Client: My target is a bacterial universal stress protein: MLDFRLILSPIDFSESSYRALRTADELARRYNADLHVLHVVPPVPLVELPPASGGASFDVKQYETELMKSYQQSLDEAIKKFVKPDIRVTKHLEMGDPAHEIVLVAEKIKPDVIVIATHGRTGLKRFLFGSVAEAVVRRSPCAVLTIPAH

My starting design is a 92-residue minibinder: QKFYYNLLLKHPGAQPFLLRQSEDPGVVTGATAIYKDGDEYYLTDIPQEGQEPVPLTDETIKALEKKLSEQFGAPVKVTRDPKDPNRYKVEV

Here is the predicted structure of the unmutated complex.
């Protein structure tokens, strides 16, 4: 018999991930569980392009600072919007390969279930989103509940 | 600057896509995001406070198509959006 006391819900701020978060909220309420909400900031490639795209320097440190602030704000807003106020919530913001970091967090906090969205498998969706849930299912130390994209 | 936060509100699932580097060693010239709008994907510049978006030239668009096609292992097309000069449609 499954007994959910701690639930991990990774999100990427897509509508599919918000449906997964809403499901995780419902489970947390039903089982009186703690909810952990996680976003992983993936690596961004540095691409050499022709100089005609401009010569002004770009402040990378300011960019990274503002980006992390934006993700923190987005986590706060997602929780406010989709998670009931009486749920015990812990936020996580990690940097790295999404599937790897999700598994590392799951190994650390030992959730009873990971609730994660899948994405479509064609074109850019496959490149950007589609393999994370599949990799988590293969590598997870615990049960995984996948929420389909529709 | 709240640009990226507002982008996420308007286009769920938007994410940083790449950093642009000039031929000068160690000189980053910009950052882009990718997002879905309708059934299509778009690139847009992520401006810093007080800066204008960096327009892509035809030469840069062609170079970007080549590099992305190599990365995806499939043909990638990058075209200007006639309705919004600050974004570029991406097709695989």
């Amino acid at each position: 018999m499954l007994d959910f006391r701690l639930i991990l819900s990774p999100i990427d701020f897509s509508e599919s991930s918000y449906r997964a978060l809403r499901t995780a909220d419902e489970l947390a309420r039903r089982y009186n569980a703690d909810l952990h909400v996680l976003h992983v900031v993936p690596p961004v490639p540095l691409v050499e392009l022709p100089p005609a795209s401009g010569g002004a320097s770009f402040d990378v440190k300011q960019y990274e600072t503002e980006l992390m602030k934006s993700y923190q704000q987005s986590l706060d807003e997602a929780i406010k919007k989709f998670v009931k106020p009486d749920i015990r919530v812990t936020k996580h913001l990690e940097m790295g390969d999404p599937a790897h970091e999700i598994v590392l967090v799951a190994e650390k906090i030992k959730p009873d279930v990971i609730v994660i969205a899948t994405h479509g498998r064609t074109g850019l969706k496959r490149f950007l989103f589609g393999s994370v849930a599949e990799a988590v299912v293969r590598r997870s130390p615990c049960a995984v509940l996948t929420i389909p994209a529709h | 600057q709240k640009f990226y936060y507002n982008l996420l509100l308007k286009h769920p699932g938007a994410q940083p896509f790449l950093l642009r580097q000039s031929e000068d060693p160690g000189v980053v010239t910009g950052a882009t995001a990718i997002y879905k709008d309708g059934d299509e994907y778009y690139l847009t510049d992520i401006p810093q406070e007080g800066q204008e978006p960096v327009p892509l030239t035809d030469e840069t668009i062609k170079a970007l198509e080549k590099k992305l096609s190599e990365q995806f292992g499939a043909p990638v097309k990058v075209t200007r959006d006639p309705k919004d000069p600050n974004r570029y449609k991406v097709e695989v």

Where does it sit?

Consultant: Along the target's stretch from Val44 to Pro51, the loop and helix from Phe58 to Gln73, and a greasy patch around Leu124. All structures and binding outcomes here come from computation, not measurement.

Client: The first round is Y4L. The binder's Tyr4, in its first helix, rests on target Leu67.

Consultant: Predicted binding is stronger, so the swap stays. Leucine keeps that contact and adds target Tyr63 and Glu66, perhaps because it fits against the helix more easily than a ring.

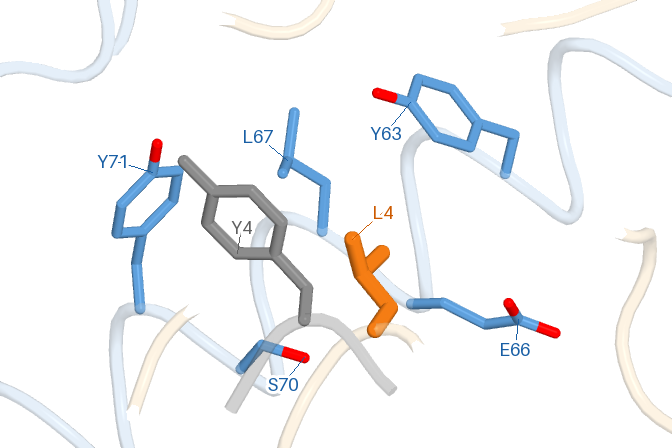
Y4L beside target Tyr63, Glu66 and Leu67, with the old side chain gray, the new one orange and the target's residues blue. Dashes in these pictures mark polar contacts in a single prediction; the description keeps to bonds found in a majority of the models.

Client: What about P16V? The binder's Pro16, in its first strand, touches target Val44.

Consultant: The variant is predicted to bind far worse, with no reliable placement. Valine is also nonpolar, so proline's ring shape or backbone restraint may be what matters.

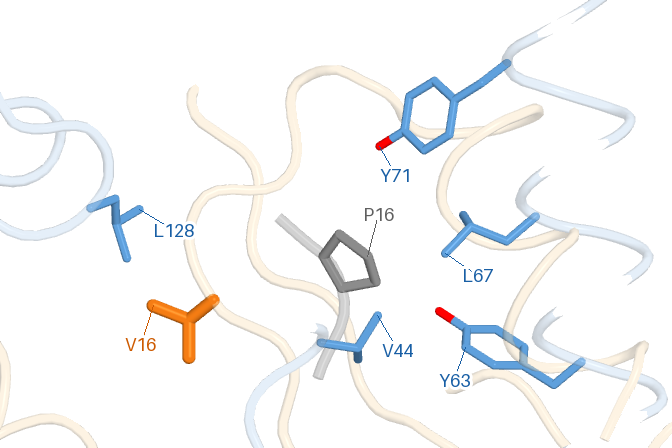
P16V overlaid on the earlier design's pose, near target Val44 and Tyr63.

Client: And I34P with L64I? The binder's strand residue Ile34 meets target Leu124, and its helix residue Leu64 meets target Leu49.

Consultant: Computed binding drops sharply, and the docking becomes uncertain. Proline can disrupt a strand and isoleucine suits helices less than leucine, so either could be responsible.

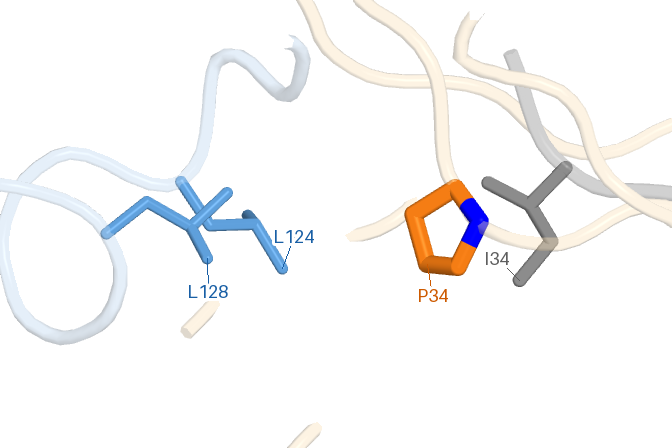
I34P near target Leu124 and Leu128.

Client: Next, Q15V with R20H, both in the binder's first strand. Gln15 grazes target Pro45, Leu128 and Phe129. Arg20 touches target Leu46, pairs backbones with Val47 and Leu49, and forms a salt bridge with Glu48.

Consultant: This is a far poorer predicted binder, without a dependable pose. The shorter, mostly neutral histidine would probably lose the salt bridge, but the swaps' effects can't be separated.

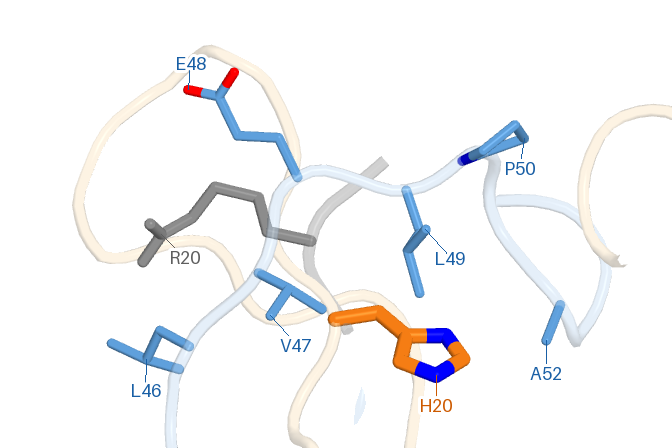
R20H beside target Leu46, Val47, Glu48 and Leu49.

Client: How does P16N fare, replacing the proline against target Val44?

Consultant: It scores far below the best design so far, and its position is unresolved. Polar and nonpolar replacements both fare badly, which suggests a need for proline itself.

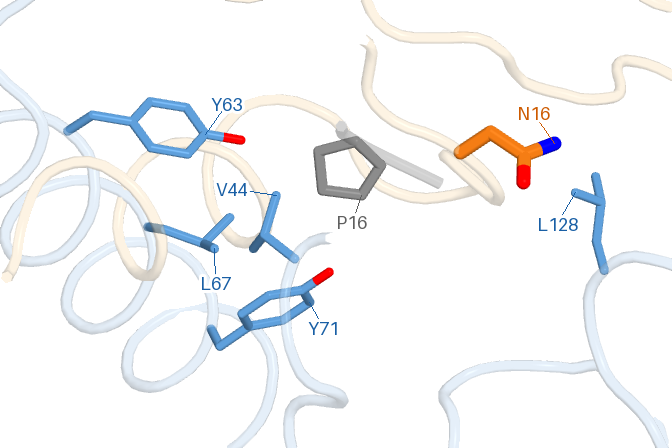
P16N overlaid on the earlier design's pose, near target Val44 and Tyr63.

Client: Then P12R with V92Y. The binder's loop residue Pro12 leans on target Phe13, and its terminal Val92 brushes target Leu124.

Consultant: Predicted binding is much weaker, and no trustworthy complex emerges. A loosened loop or added bulk could be the cause, but no contacts are available to decide.

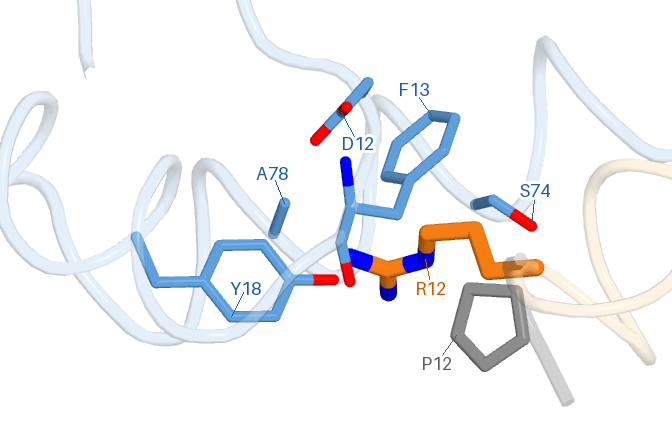
P12R overlaid on the earlier design's pose, near target Asp12 and Phe13.

Client: What of Q21D with V28I? The binder's strand residue Gln21 touches target Leu49 and Ala52, with a backbone hydrogen bond to the latter. Its loop residue Val28 sits on target Phe58 and Val60, backbone-bonded to Phe58.

Consultant: Computed binding goes up, and both swaps carry forward. Asp21 now lies against target Pro51, while Ile28 keeps valine's contacts. The binder's first helix also gains contacts with target Leu67, Lys69 and Ser70, though its Phe72 leaves target Phe127. The binder may be settling differently; this round alone can't credit either swap.

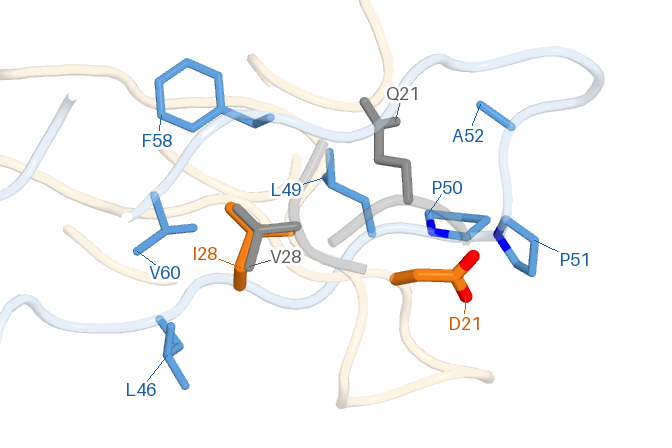
V28I and Q21D with target Leu49, Pro51, Ala52, Phe58 and Val60.

Client: Now Y5R with T29L. The binder's helix residue Tyr5 lies across target Lys69, Ser70 and Gln73. Its strand residue Thr29 skims target Leu49, Ala56 and Phe58.

Consultant: The pair scores about level with the best design so far and isn't kept. Arg5 forms a salt bridge with target Glu66 but nears the positive Lys69, and Leu29 meets target Leu49. Binder contacts with target Leu67, Ser70 and Leu124 are lost, so gains and losses may cancel.

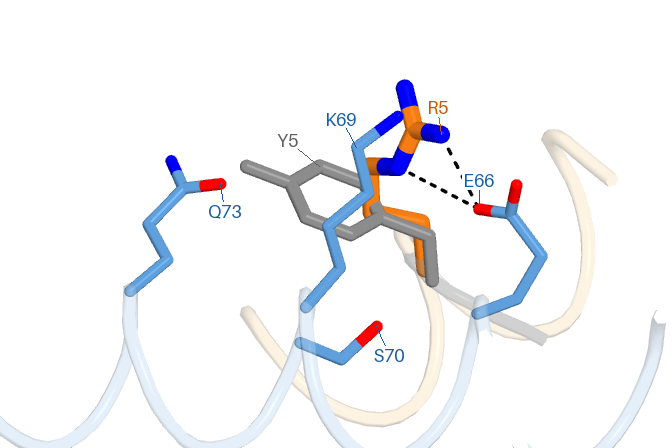
Y5R near target Glu66, Lys69, Ser70 and Gln73.

Client: And G13M? The binder's loop residue Gly13 makes only faint contact with target Lys125.

Consultant: That gives a better predicted binder, and it is adopted. Methionine reaches target Phe13 and Ser14, probably covering surface that glycine, with no side chain, leaves bare.

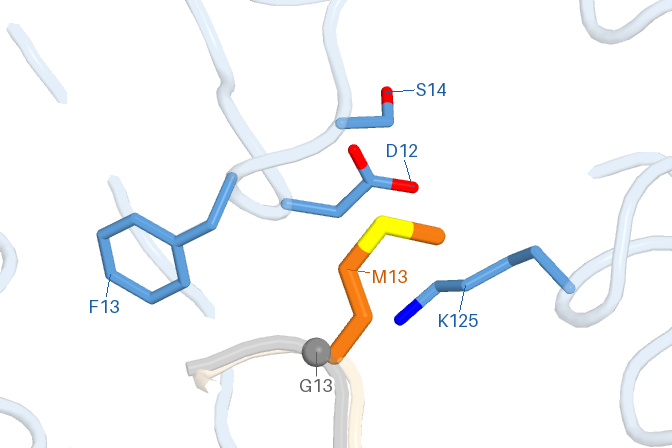
G13M with target Phe13, Ser14 and Lys125.

Client: What about A14Y? The binder's Ala14, in the same loop, just brushes target Tyr71.

Consultant: It is predicted to bind far worse. Tyrosine hydrogen-bonds to target Tyr63 and touches Leu67 and Tyr71, and binder Met13 reaches target Phe129. But binder Tyr5 loses target Lys69 and Ser70, suggesting that the bulky ring displaces the first helix.

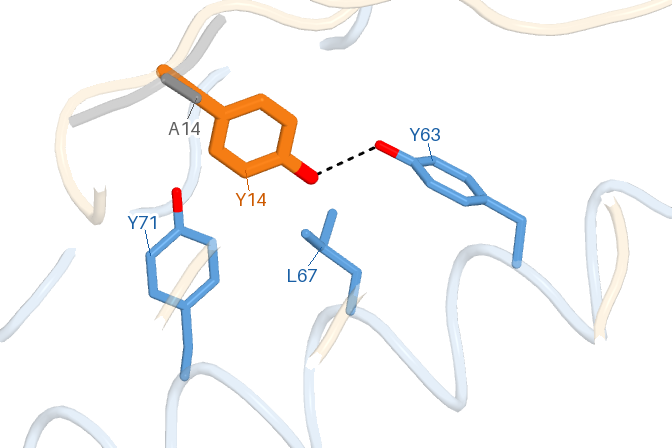
A14Y beside target Tyr63, Leu67 and Tyr71.

Client: Suppose we try I28V. The binder's Ile28 rests on target Phe58 and Val60, with the backbone bond to Phe58.

Consultant: Computed binding is essentially unchanged, so isoleucine stays. Valine makes the same contacts, which hints that the earlier paired gain owed more to Q21D.

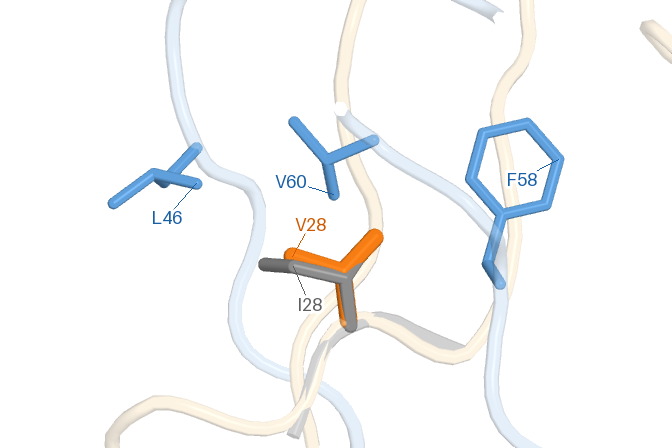
I28V against target Phe58 and Val60.

Client: And F72Y? The binder's Phe72, in its second helix, touches target Leu124.

Consultant: Predicted binding holds about steady, and phenylalanine remains. Tyrosine contacts target Phe127 instead, so the patch seems to accept either ring.

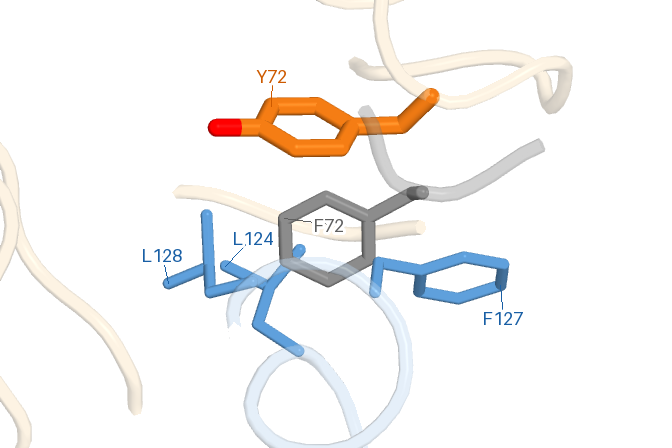
F72Y near target Leu124, Phe127 and Leu128.

Client: What does R20K do? The binder's Arg20 has backbone bonds to target Val47 and Leu49, plus the salt bridge to Glu48.

Consultant: It makes a poorer predicted binder. Lysine keeps the backbone bonds and touches target Leu46 and Glu48, but the salt bridge disappears. Arginine's longer reach and broad charged tip probably suit that glutamate better.

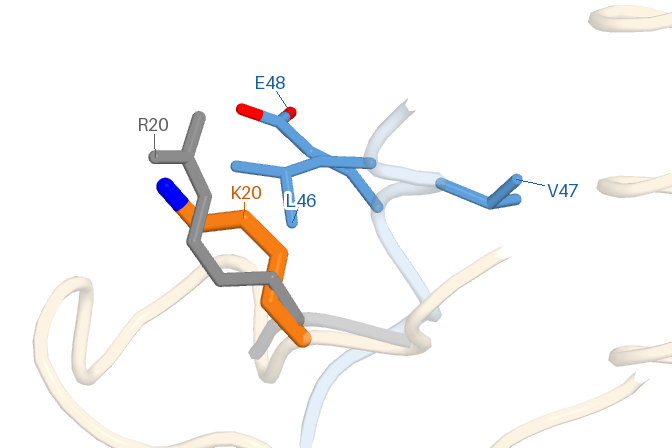
R20K beside target Leu46, Val47 and Glu48.

Client: How about K67E? The binder's Lys67, in its second helix, lies against target Val47.

Consultant: It scores above the best design so far and is kept. Glutamate touches target Val47 and Glu48. Binder Arg20 and Ser22 also settle against that Glu48, and binder Gln71 hydrogen-bonds to target Leu46's backbone, though binder Ile28 loses its backbone bond. Charge pairing with the target doesn't explain this result; the surrounding adjustments might.

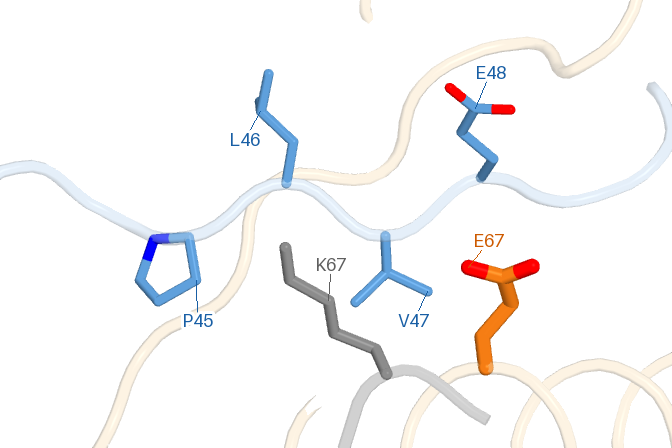
K67E near target Leu46, Val47 and Glu48.

Client: And Q15I? The binder's Gln15 now sits against target Pro45 and Leu128.

Consultant: Computed binding goes down, so glutamine stays. Isoleucine touches target Leu124, Lys125 and Leu128 but leaves Pro45. That may weaken the hold on the start of the neighboring target stretch.

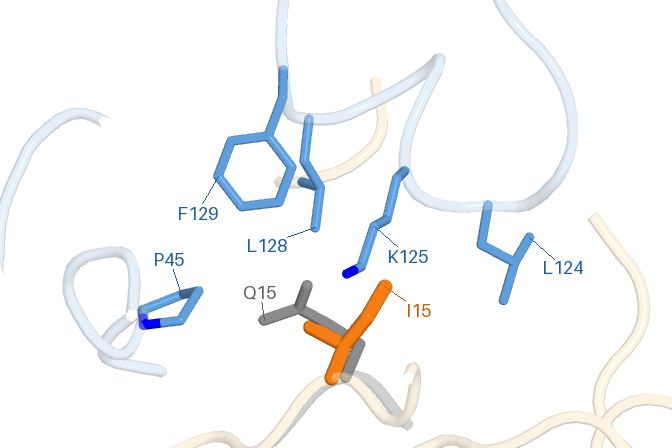
Q15I among target Pro45, Leu124, Lys125 and Leu128.

Client: Which design comes out best overall?

Consultant: The one carrying Y4L, G13M, Q21D, V28I and K67E. It is predicted to bind far better than the start, with a confidently modelled interface: QKFLYNLLLKHPMAQPFLLRDSEDPGVITGATAIYKDGDEYYLTDIPQEGQEPVPLTDETIKALEKELSEQFGAPVKVTRDPKDPNRYKVEV

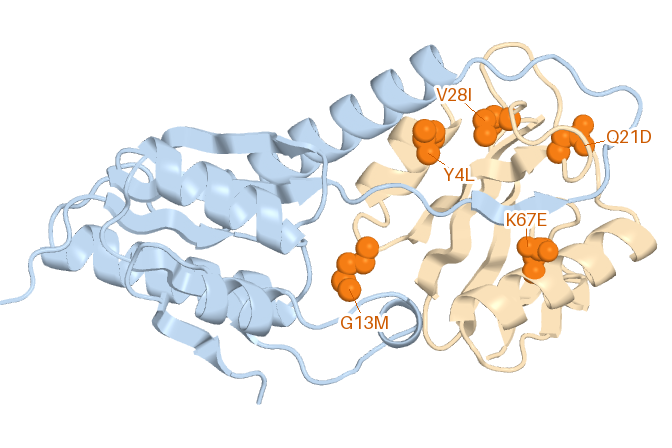
The final complex, with the target pale blue, the binder pale orange and side chains that differ from the start as orange spheres.

Client: So what does this target want from a binder?

Consultant: The predictions favor a binder strand that pairs backbones with target Pro45, Val47 and Leu49, carrying nonpolar side chains at positions 17 to 19. On that strand they favor Pro16 against target Val44, Arg20 bridging to target Glu48, Gln15 over isoleucine, and probably Asp21.

Around it, they favor binder Leu4 against the target's helix, Met13 on target Phe13, and Glu67 beside target Val47. Valine or isoleucine at binder position 28 serves for target Phe58 and Val60, and either phenylalanine or tyrosine at binder position 72 suits the Leu124 and Phe127 patch.

They argue against replacing binder Pro16, trading Arg20 for lysine, or putting a bulky ring at position 14, where new contacts seem to cost existing ones.